Tuning a minibinder against a GyrI-like protein

The target is a GyrI-like domain-containing protein from Bacillaceae. Its site combines helices, strands and loops, and presents a mixture of aromatic, polar and charged side chains.

Target sequence: MEIIKLEPFCIVGMKVVCDWRGLSVEMPKAWEEIRNRVMEIENLESNEFYDICLRVQGEEFTQLVGCRVFEINDVPPGMTGVLIPAASYAYFHHLRPENEIADSFGKLHGWVKEQGYTVDPTDFKIQKSSHPQEDGHHLYLRIQNI

The binder has 69 residues and three helices, and begins without a reliable placement on the target.

Starting sequence: DDDDDDDFSNNWRRALARALSRLYIYLMFQGGGSFSDEDREEFREFLRNFDEYSREELIEFVDRFRERR

Here is the predicted structure of the unmutated complex.
């Protein structure tokens, strides 16, 4: 586990605003849609998929699943372009099955507190999915006061 | 190669696993109400056995778990 700084980057993809049930119902639909429509995205920087929690407010989740682009231009219908600002993150490369990602985020959260940092309550939680040819998932928890 | 596509029927499971992991983190560490250590272990065990459940069973579990708070 380590602290890293990410420079700003752009994402184009599917934004989902939902509650608890919506996470179970809408997120799989969003993933299916972005996988089927990735070829519509202009200026792709990488074919790697990102799953970003942009905000949690009460029981409302704002999620984004998409791909990095060099620049947000002609956004396809039904998609959203979002600029992710520069920030510092606690980072972990998860190599276990996807159903264990929650455990890794929990450990990462505990580790952040042990290092004397605070997880940013305004959130960005980033999961960069590896392509099928690359192992694991890259997990990022935004931290405050760096 | 058709063997490379053998997990396309599981793409919804992968997406759902990620979504439920997000919900677990919210519930247990960032503001998820008054859940006990037993509740946390139950949710964790549910996720460990994720592949044994249908989509309807997964959604039903989330709804029942939500009612506990």
């Amino acid at each position: 586990m380590e602290i890293i700084k990410l420079e700003p980057f752009c994402i184009v993809g599917m934004k989902v605003v939902c509650d608890w049930r919506g996470l179970s119902v809408e997120m799989p639909k969003a993933w299916e849609e972005i996988r089927n429509r990735v070829m519509e995205i202009e200026n792709l920087e990488s074919n790697e998929f990102y799953d970003i929690c942009l905000r949690v407010q009460g029981e409302e989740f704002t999620q984004l699943v998409g791909c990095r682009v060099f620049e947000i231009n002609d956004v396809p219908p039904g998609m959203t372009g979002v600029l992710i600002p520069a920030a510092s993150y606690a980072y972990f490369h998860h190599l276990r099955p996807e159903n264990e990602i929650a455990d890794s985020f929990g450990k990462l959260h505990g580790w952040v507190k042990e290092q004397g940092y605070t997880v940013d309550p305004t959130d960005f939680k980033i999961q960069k999915s590896s392509h099928p040819q690359e192992d694991g998932h890259h997990l990022y928890l935004r931290i405050q006061n760096i | 190669d058709d063997d490379d596509d053998d997990d396309f029927s599981n793409n919804w499971r992968r997406a759902l696993a990620r979504a439920l992991s997000r919900l677990y983190i919210y519930l247990m560490f960032q503001g998820g109400g008054s859940f006990s250590d037993e509740d946390r272990e139950e949710f964790r065990e549910f996720l460990r056995n994720f592949d044994e459940y249908s989509r309807e069973e997964l959604i039903e579990f989330v709804d029942r778990f939500r009612e506990r708070r």

Every structure and binding effect described here is predicted by computation, not measured. Each trial mutates the parent, meaning the best design so far, and mutations carry forward only when the variant scores above it.

1. Q: What does Val62→Glu do in the binder's third helix, where the valine has no dependable contacts? A: The variant scores below the parent. It trades a hydrophobic side chain for a charge, but neither design docks convincingly, so contacts cannot explain the drop.

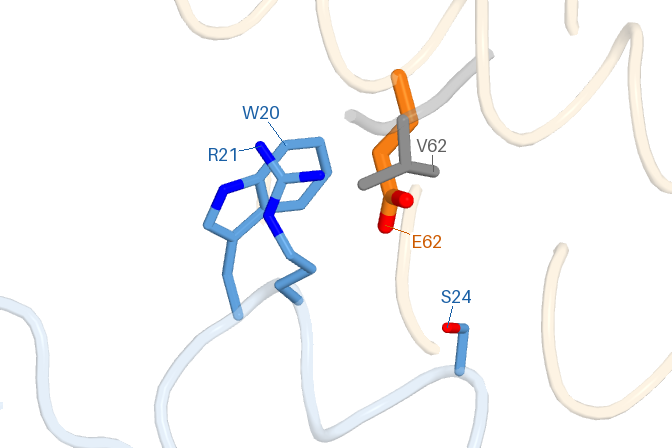
Val62→Glu with target Trp20, Arg21 and Ser24, showing the old side chain in gray, the new one in orange and target residues in blue. Throughout, dashed lines are the polar contacts of just the one model drawn; the discussion ignores those that don't recur across predictions.

2. Q: What about Arg44→Gln/Phe50→His, at two second-helix positions with no established partners? A: The pair scores about level with the parent. Removing a charge and making a ring more polar leaves the placement uncertain.

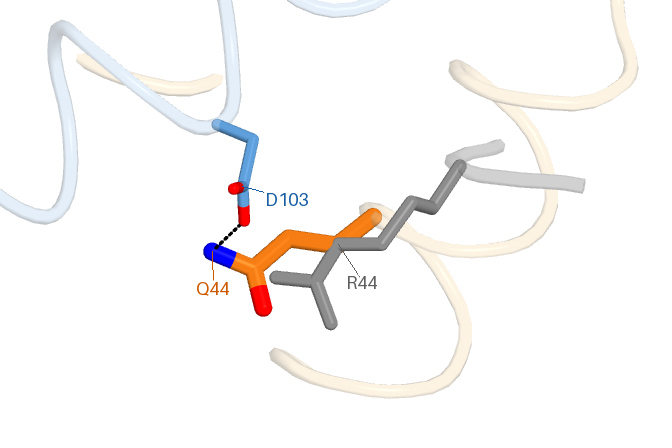
Arg44→Gln with target Asp103.

3. Q: What comes of Leu20→Ala, which trims a first-helix side chain of the still unplaced binder? A: There is no real change, and no trustworthy interface emerges.

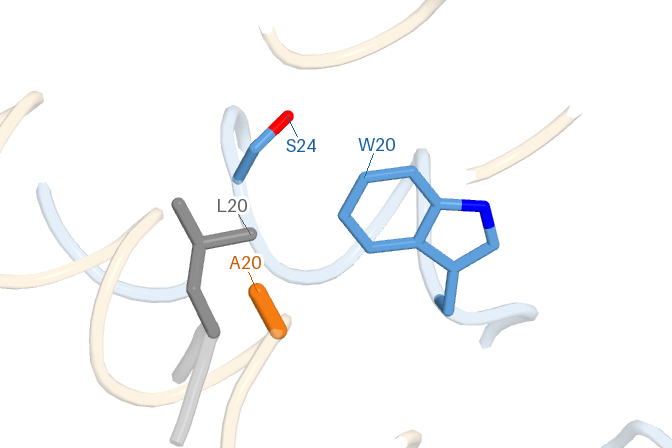
Leu20→Ala with target Trp20 and Ser24.

4. Q: How does Arg66→Gln fare, neutralizing a third-helix residue whose contacts are undefined? A: It roughly ties with the parent, and the docking stays unresolved.

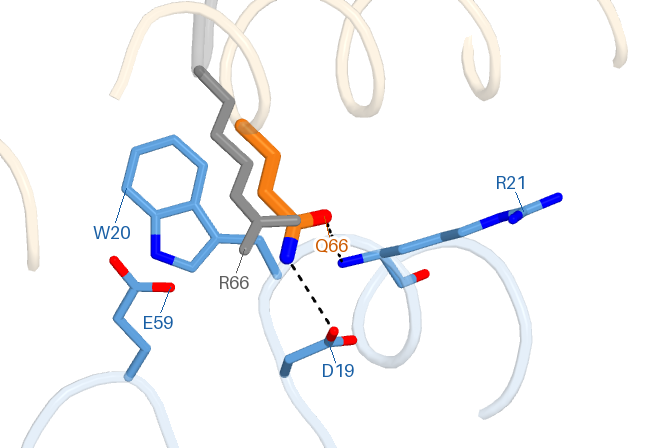
Arg66→Gln with target Asp19, Trp20, Arg21 and Glu59.

5. Q: What follows from Arg48→Glu/Ile59→Met, in the second and third helices, where neither residue has a clear partner? A: The design scores much like the parent. A reversed charge and a more flexible hydrophobic chain together fail to settle its position.

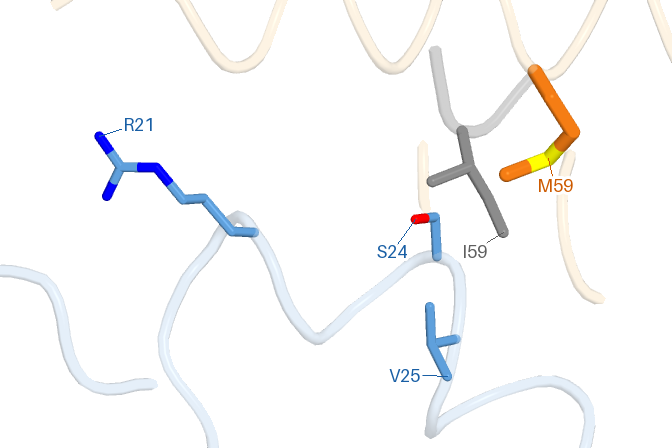
Ile59→Met with target Arg21, Ser24 and Val25.

6. Q: What does Leu23→Val do in the first helix, where the leucine has no dependable contacts? A: It scores far above the parent and replaces it. The binder now has a credible modelled position, with its Val23 against target Phe61. The shorter side chain may let the helix sit where leucine would crowd it.

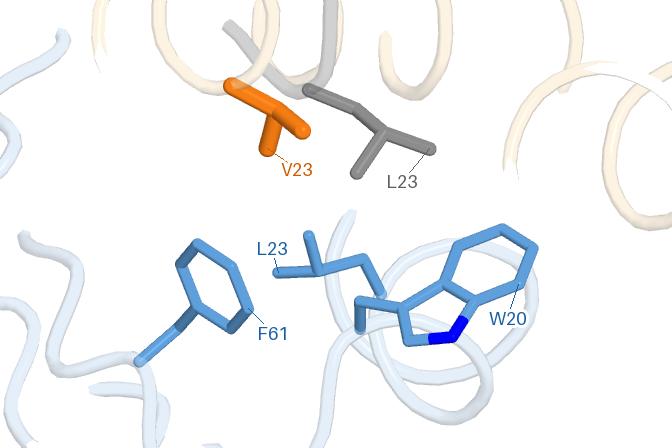
Binder Leu23→Val with the target's Trp20, Leu23 and Phe61.

7. Q: In the second helix, binder Arg44 forms a salt bridge with target Asp103. What happens with Arg44→Tyr? A: The result is far below the parent. Tyrosine still touches Asp103 but cannot pair with its charge, a likely cause of the fall. Binder Ile25 and Ile59 also lose contact with target Lys125 and Ser24, respectively.

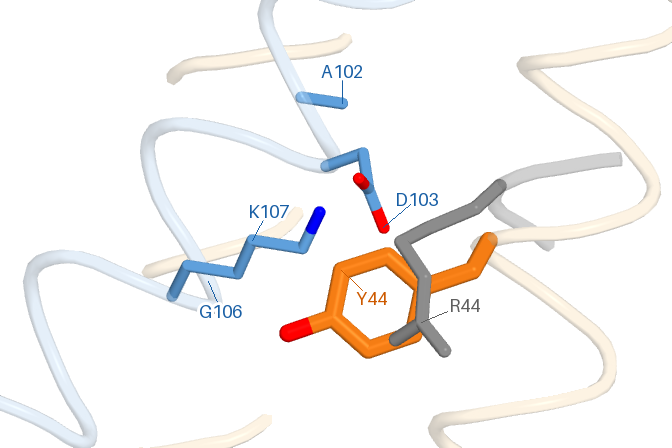
Arg44→Tyr with target Ala102, Asp103, Gly106 and Lys107.

8. Q: The binder's first-helix Arg22 makes a salt bridge to target Asp51, hydrogen bonds to Gln63 and Gln127, and lies against Cys53, Phe105 and Lys125. How does Arg22→Glu fare? A: It scores about even with the parent. Glutamate pairs with target Lys125 instead and touches Phe61. With both charges available in this pocket, one salt bridge seems to substitute for the other.

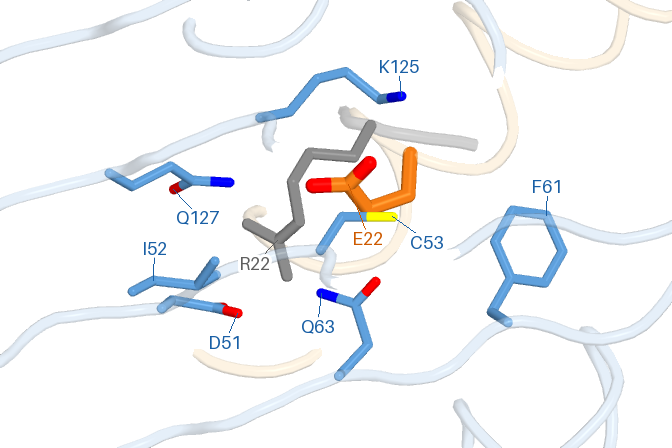
Arg22→Glu with target Asp51, Cys53, Phe61, Gln63, Lys125 and Gln127.

9. Q: Binder Arg55, in the third helix, rests on target Ser24. What does Arg55→Glu bring? A: This one scores below the parent. Glutamate finds no lasting partner, and binder Arg22 and Gln30 lose hydrogen bonds to target Gln63 and Lys125, though other contacts appear. The reversal may disturb how the whole binder sits.

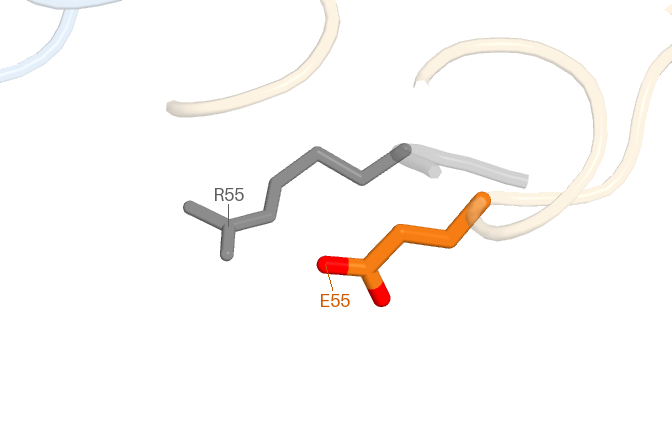
Arg55→Glu, with the old binder overlaid on the new pose and no target residue near enough to draw.

10. Q: What if binder Arg22, still paired with target Asp51, turns aromatic through Arg22→Tyr? A: Scoring above the parent, this variant takes over. Tyrosine hydrogen bonds to target Asp51 and Gln127 and to the backbone of Asp51 and Lys125, while nestling against Ile52, Cys53 and Phe105. A rigid ring with a polar tip probably fills the pocket while satisfying its polar groups.

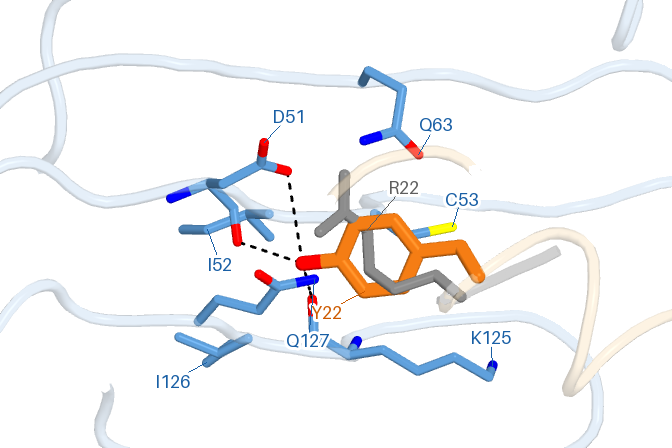
Arg22→Tyr with target Asp51, Ile52, Cys53, Lys125 and Gln127.

11. Q: On the first helix, binder Arg18 touches target Trp31, pairs with Glu98 and hydrogen bonds to His137, while binder Tyr22 bonds to Asp51 and Gln127. What comes of Arg18→Val/Tyr22→Thr? A: The pair scores far below the parent. Valine only rests against target Asp51 and Gln127, and threonine bonds to Lys125 but lacks tyrosine's wider network. An underfilled pocket or the poor helix preference of these beta-branched residues could be responsible; the trial does not separate the mutations.

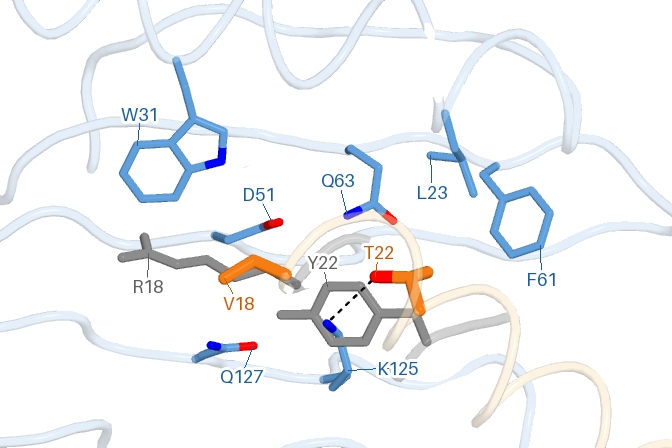
Arg18→Val/Tyr22→Thr with target Trp31, Asp51, Phe61, Lys125 and Gln127.

12. Q: Besides pairing with target Glu98, binder Arg18 lies near the like-charged target Arg35. What does Arg18→Pro do? A: It scores on a par with the parent. Proline keeps contact with Asp51 and Gln127, and binder Ala15 gains a backbone hydrogen bond with target Trp31. Relief from repulsion may offset the lost bonds. This tolerance hints that position 22 mattered more in the previous trial, although valine alone is untested.

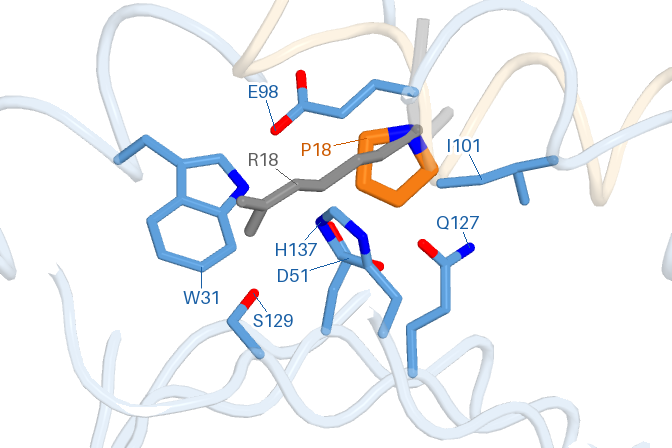
Arg18→Pro with target Trp31, Asp51, Glu98, Gln127 and His137.

13. Q: Gln30, in a binder loop, bonds to the backbone of target Asp120 and touches Pro121. How does Gln30→Asn turn out? A: The outcome is essentially unchanged. The shorter amide makes no consistent contact, suggesting that these loop interactions contribute little.

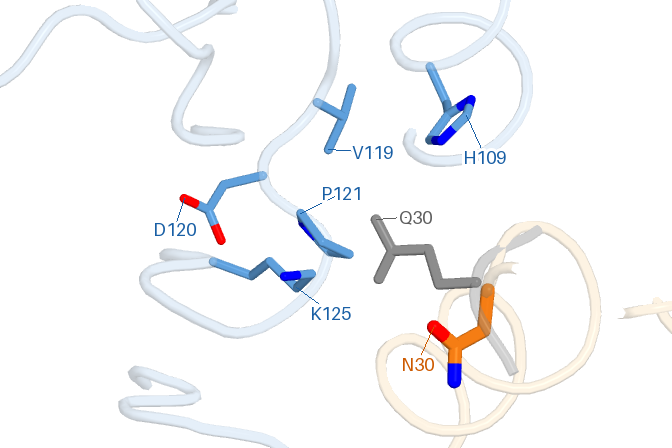
Gln30→Asn with target Val119, Asp120 and Pro121.

14. Q: What happens with Arg44→Trp, at the binder's second-helix salt bridge to target Asp103? A: The design lands below the parent. Tryptophan lies against target Glu100 and Asp103 but, like tyrosine, offers no countercharge. This acidic patch appears to prefer a positive side chain to a ring.

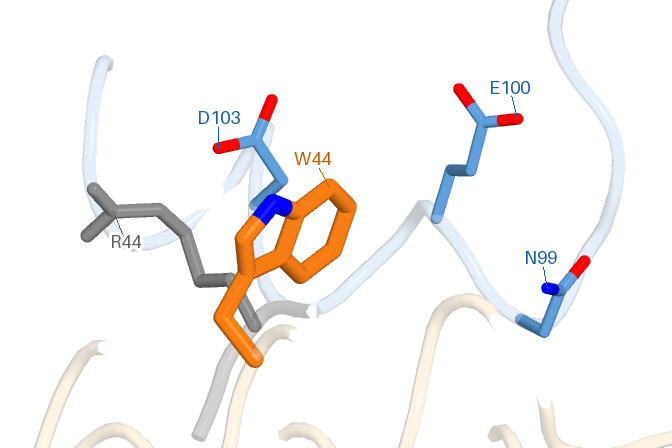
Arg44→Trp with target Asn99, Glu100 and Asp103.

15. Q: Binder Arg14, in the first helix, pairs with target Glu98 but sits near Arg35. What follows from Arg14→Leu? A: Variant and parent score about alike. Leucine touches target Glu98 and His137, and binder Arg18 also loses its bridge to Glu98. Lost attraction and lost repulsion may roughly cancel.

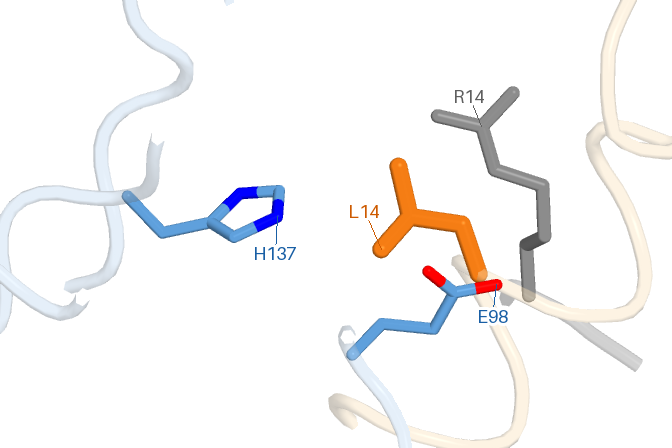
Arg14→Leu with target Glu98 and His137.

16. Q: Asp2, in the binder's acidic N-terminal tail, has no steady partner. What does Asp2→Glu do? A: It scores level with the parent. Glutamate keeps the charge and is equally unengaged, which probably explains the tie.

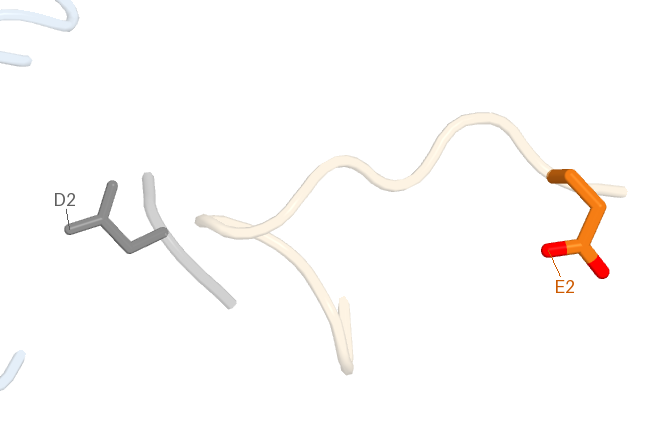
Asp2→Glu, with the old binder overlaid on the new pose and no target residue within drawing range.

17. Q: The binder's first-helix Ser21 touches target Ile101, Ala102 and Phe105 and hydrogen bonds to Gln127. How does Ser21→Asn fare? A: It scores above the parent and is kept. Asparagine retains all but the Ala102 contact, while binder Tyr22 and Gln30 gain bonds to the backbone of target Gln127 and Val119. The local contacts do not explain the gain, which may come from those adjustments elsewhere.

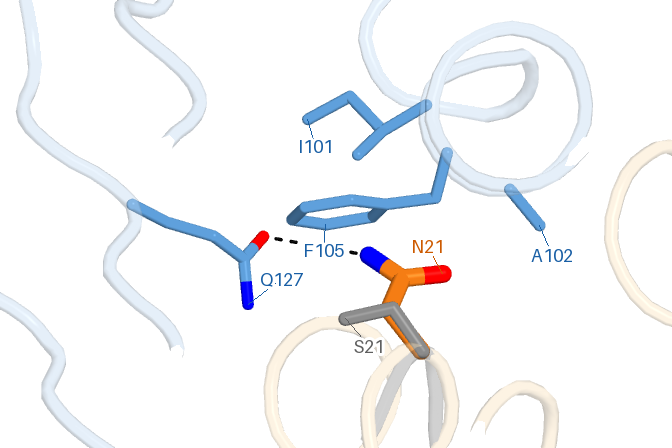
Ser21→Asn with target Ile101, Ala102, Phe105 and Gln127.

18. Q: Binder Tyr22 bonds to target Asp51, Lys125 and Gln127, and Phe29, at the end of the same helix, meets target Gly106 and His109. What about Tyr22→Trp/Phe29→Tyr? A: Together they score about the same as the parent. The binder shifts, with tryptophan keeping a bond to Asp51 and the new tyrosine touching His109 and Pro121. The pocket seems able to accept a larger ring, though the individual effects are unknown.

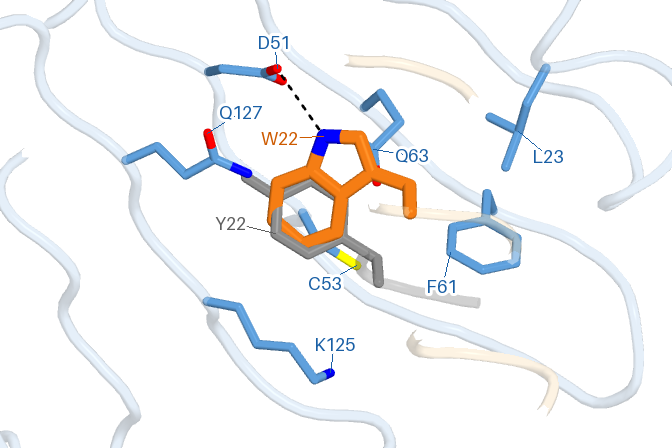
Tyr22→Trp with target Asp51, Cys53, Gln63, Lys125 and Gln127.

19. Q: Neither Ala17 nor Met28 in the binder's first helix holds a lasting target contact. What comes of Ala17→Leu/Met28→Leu? A: The combination scores above the parent and is kept. Leu17 reaches target Glu98 and Asn99, Leu28 meets His109, and binder Val23 gains contact with target Trp20. Broader packing along the helix is a plausible reason, but neither mutation can be credited alone.

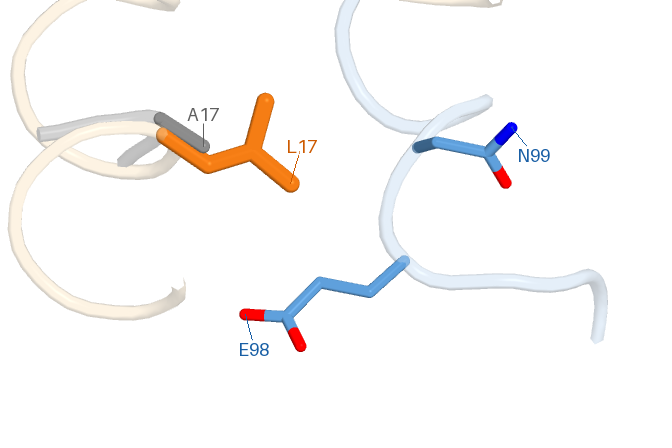
Ala17→Leu with target Glu98 and Asn99.

The best design overall carries Ala17→Leu/Ser21→Asn/Arg22→Tyr/Leu23→Val/Met28→Leu, all in the first helix. It scores far above the start and has a confidently predicted interface.

Final sequence: DDDDDDDFSNNWRRALLRALNYVYIYLLFQGGGSFSDEDREEFREFLRNFDEYSREELIEFVDRFRERR

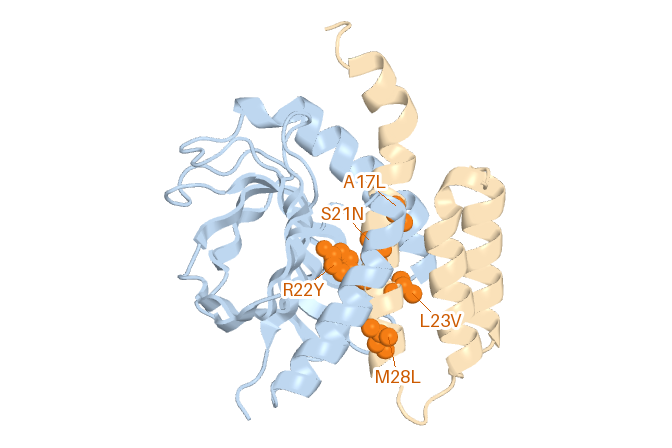
The final complex, with the target in pale blue, the binder in pale orange and side chains that differ from the start as orange spheres.

The predictions favor a binder whose first helix carries the core of the interface. They prefer a compact valine at position 23, against target Trp20 and Phe61, and a hydrogen-bonding tyrosine at 22, beside target Asp51 and Gln127. Asparagine suits position 21, and leucines at 17 and 28 help as a pair. Positions 2, 14, 18 and 30 each tolerate the single substitution tried.

Around that core, the predictions favor keeping binder Arg44, which joins Arg48 at the target's acidic Glu100 and Asp103 patch, and hydrophobic Val62, which joins Tyr26, Leu27, Phe35 and Phe65 around target Trp20. They argue against aromatic rings at 44, glutamate at 55 or 62, and valine at 18 combined with threonine at 22.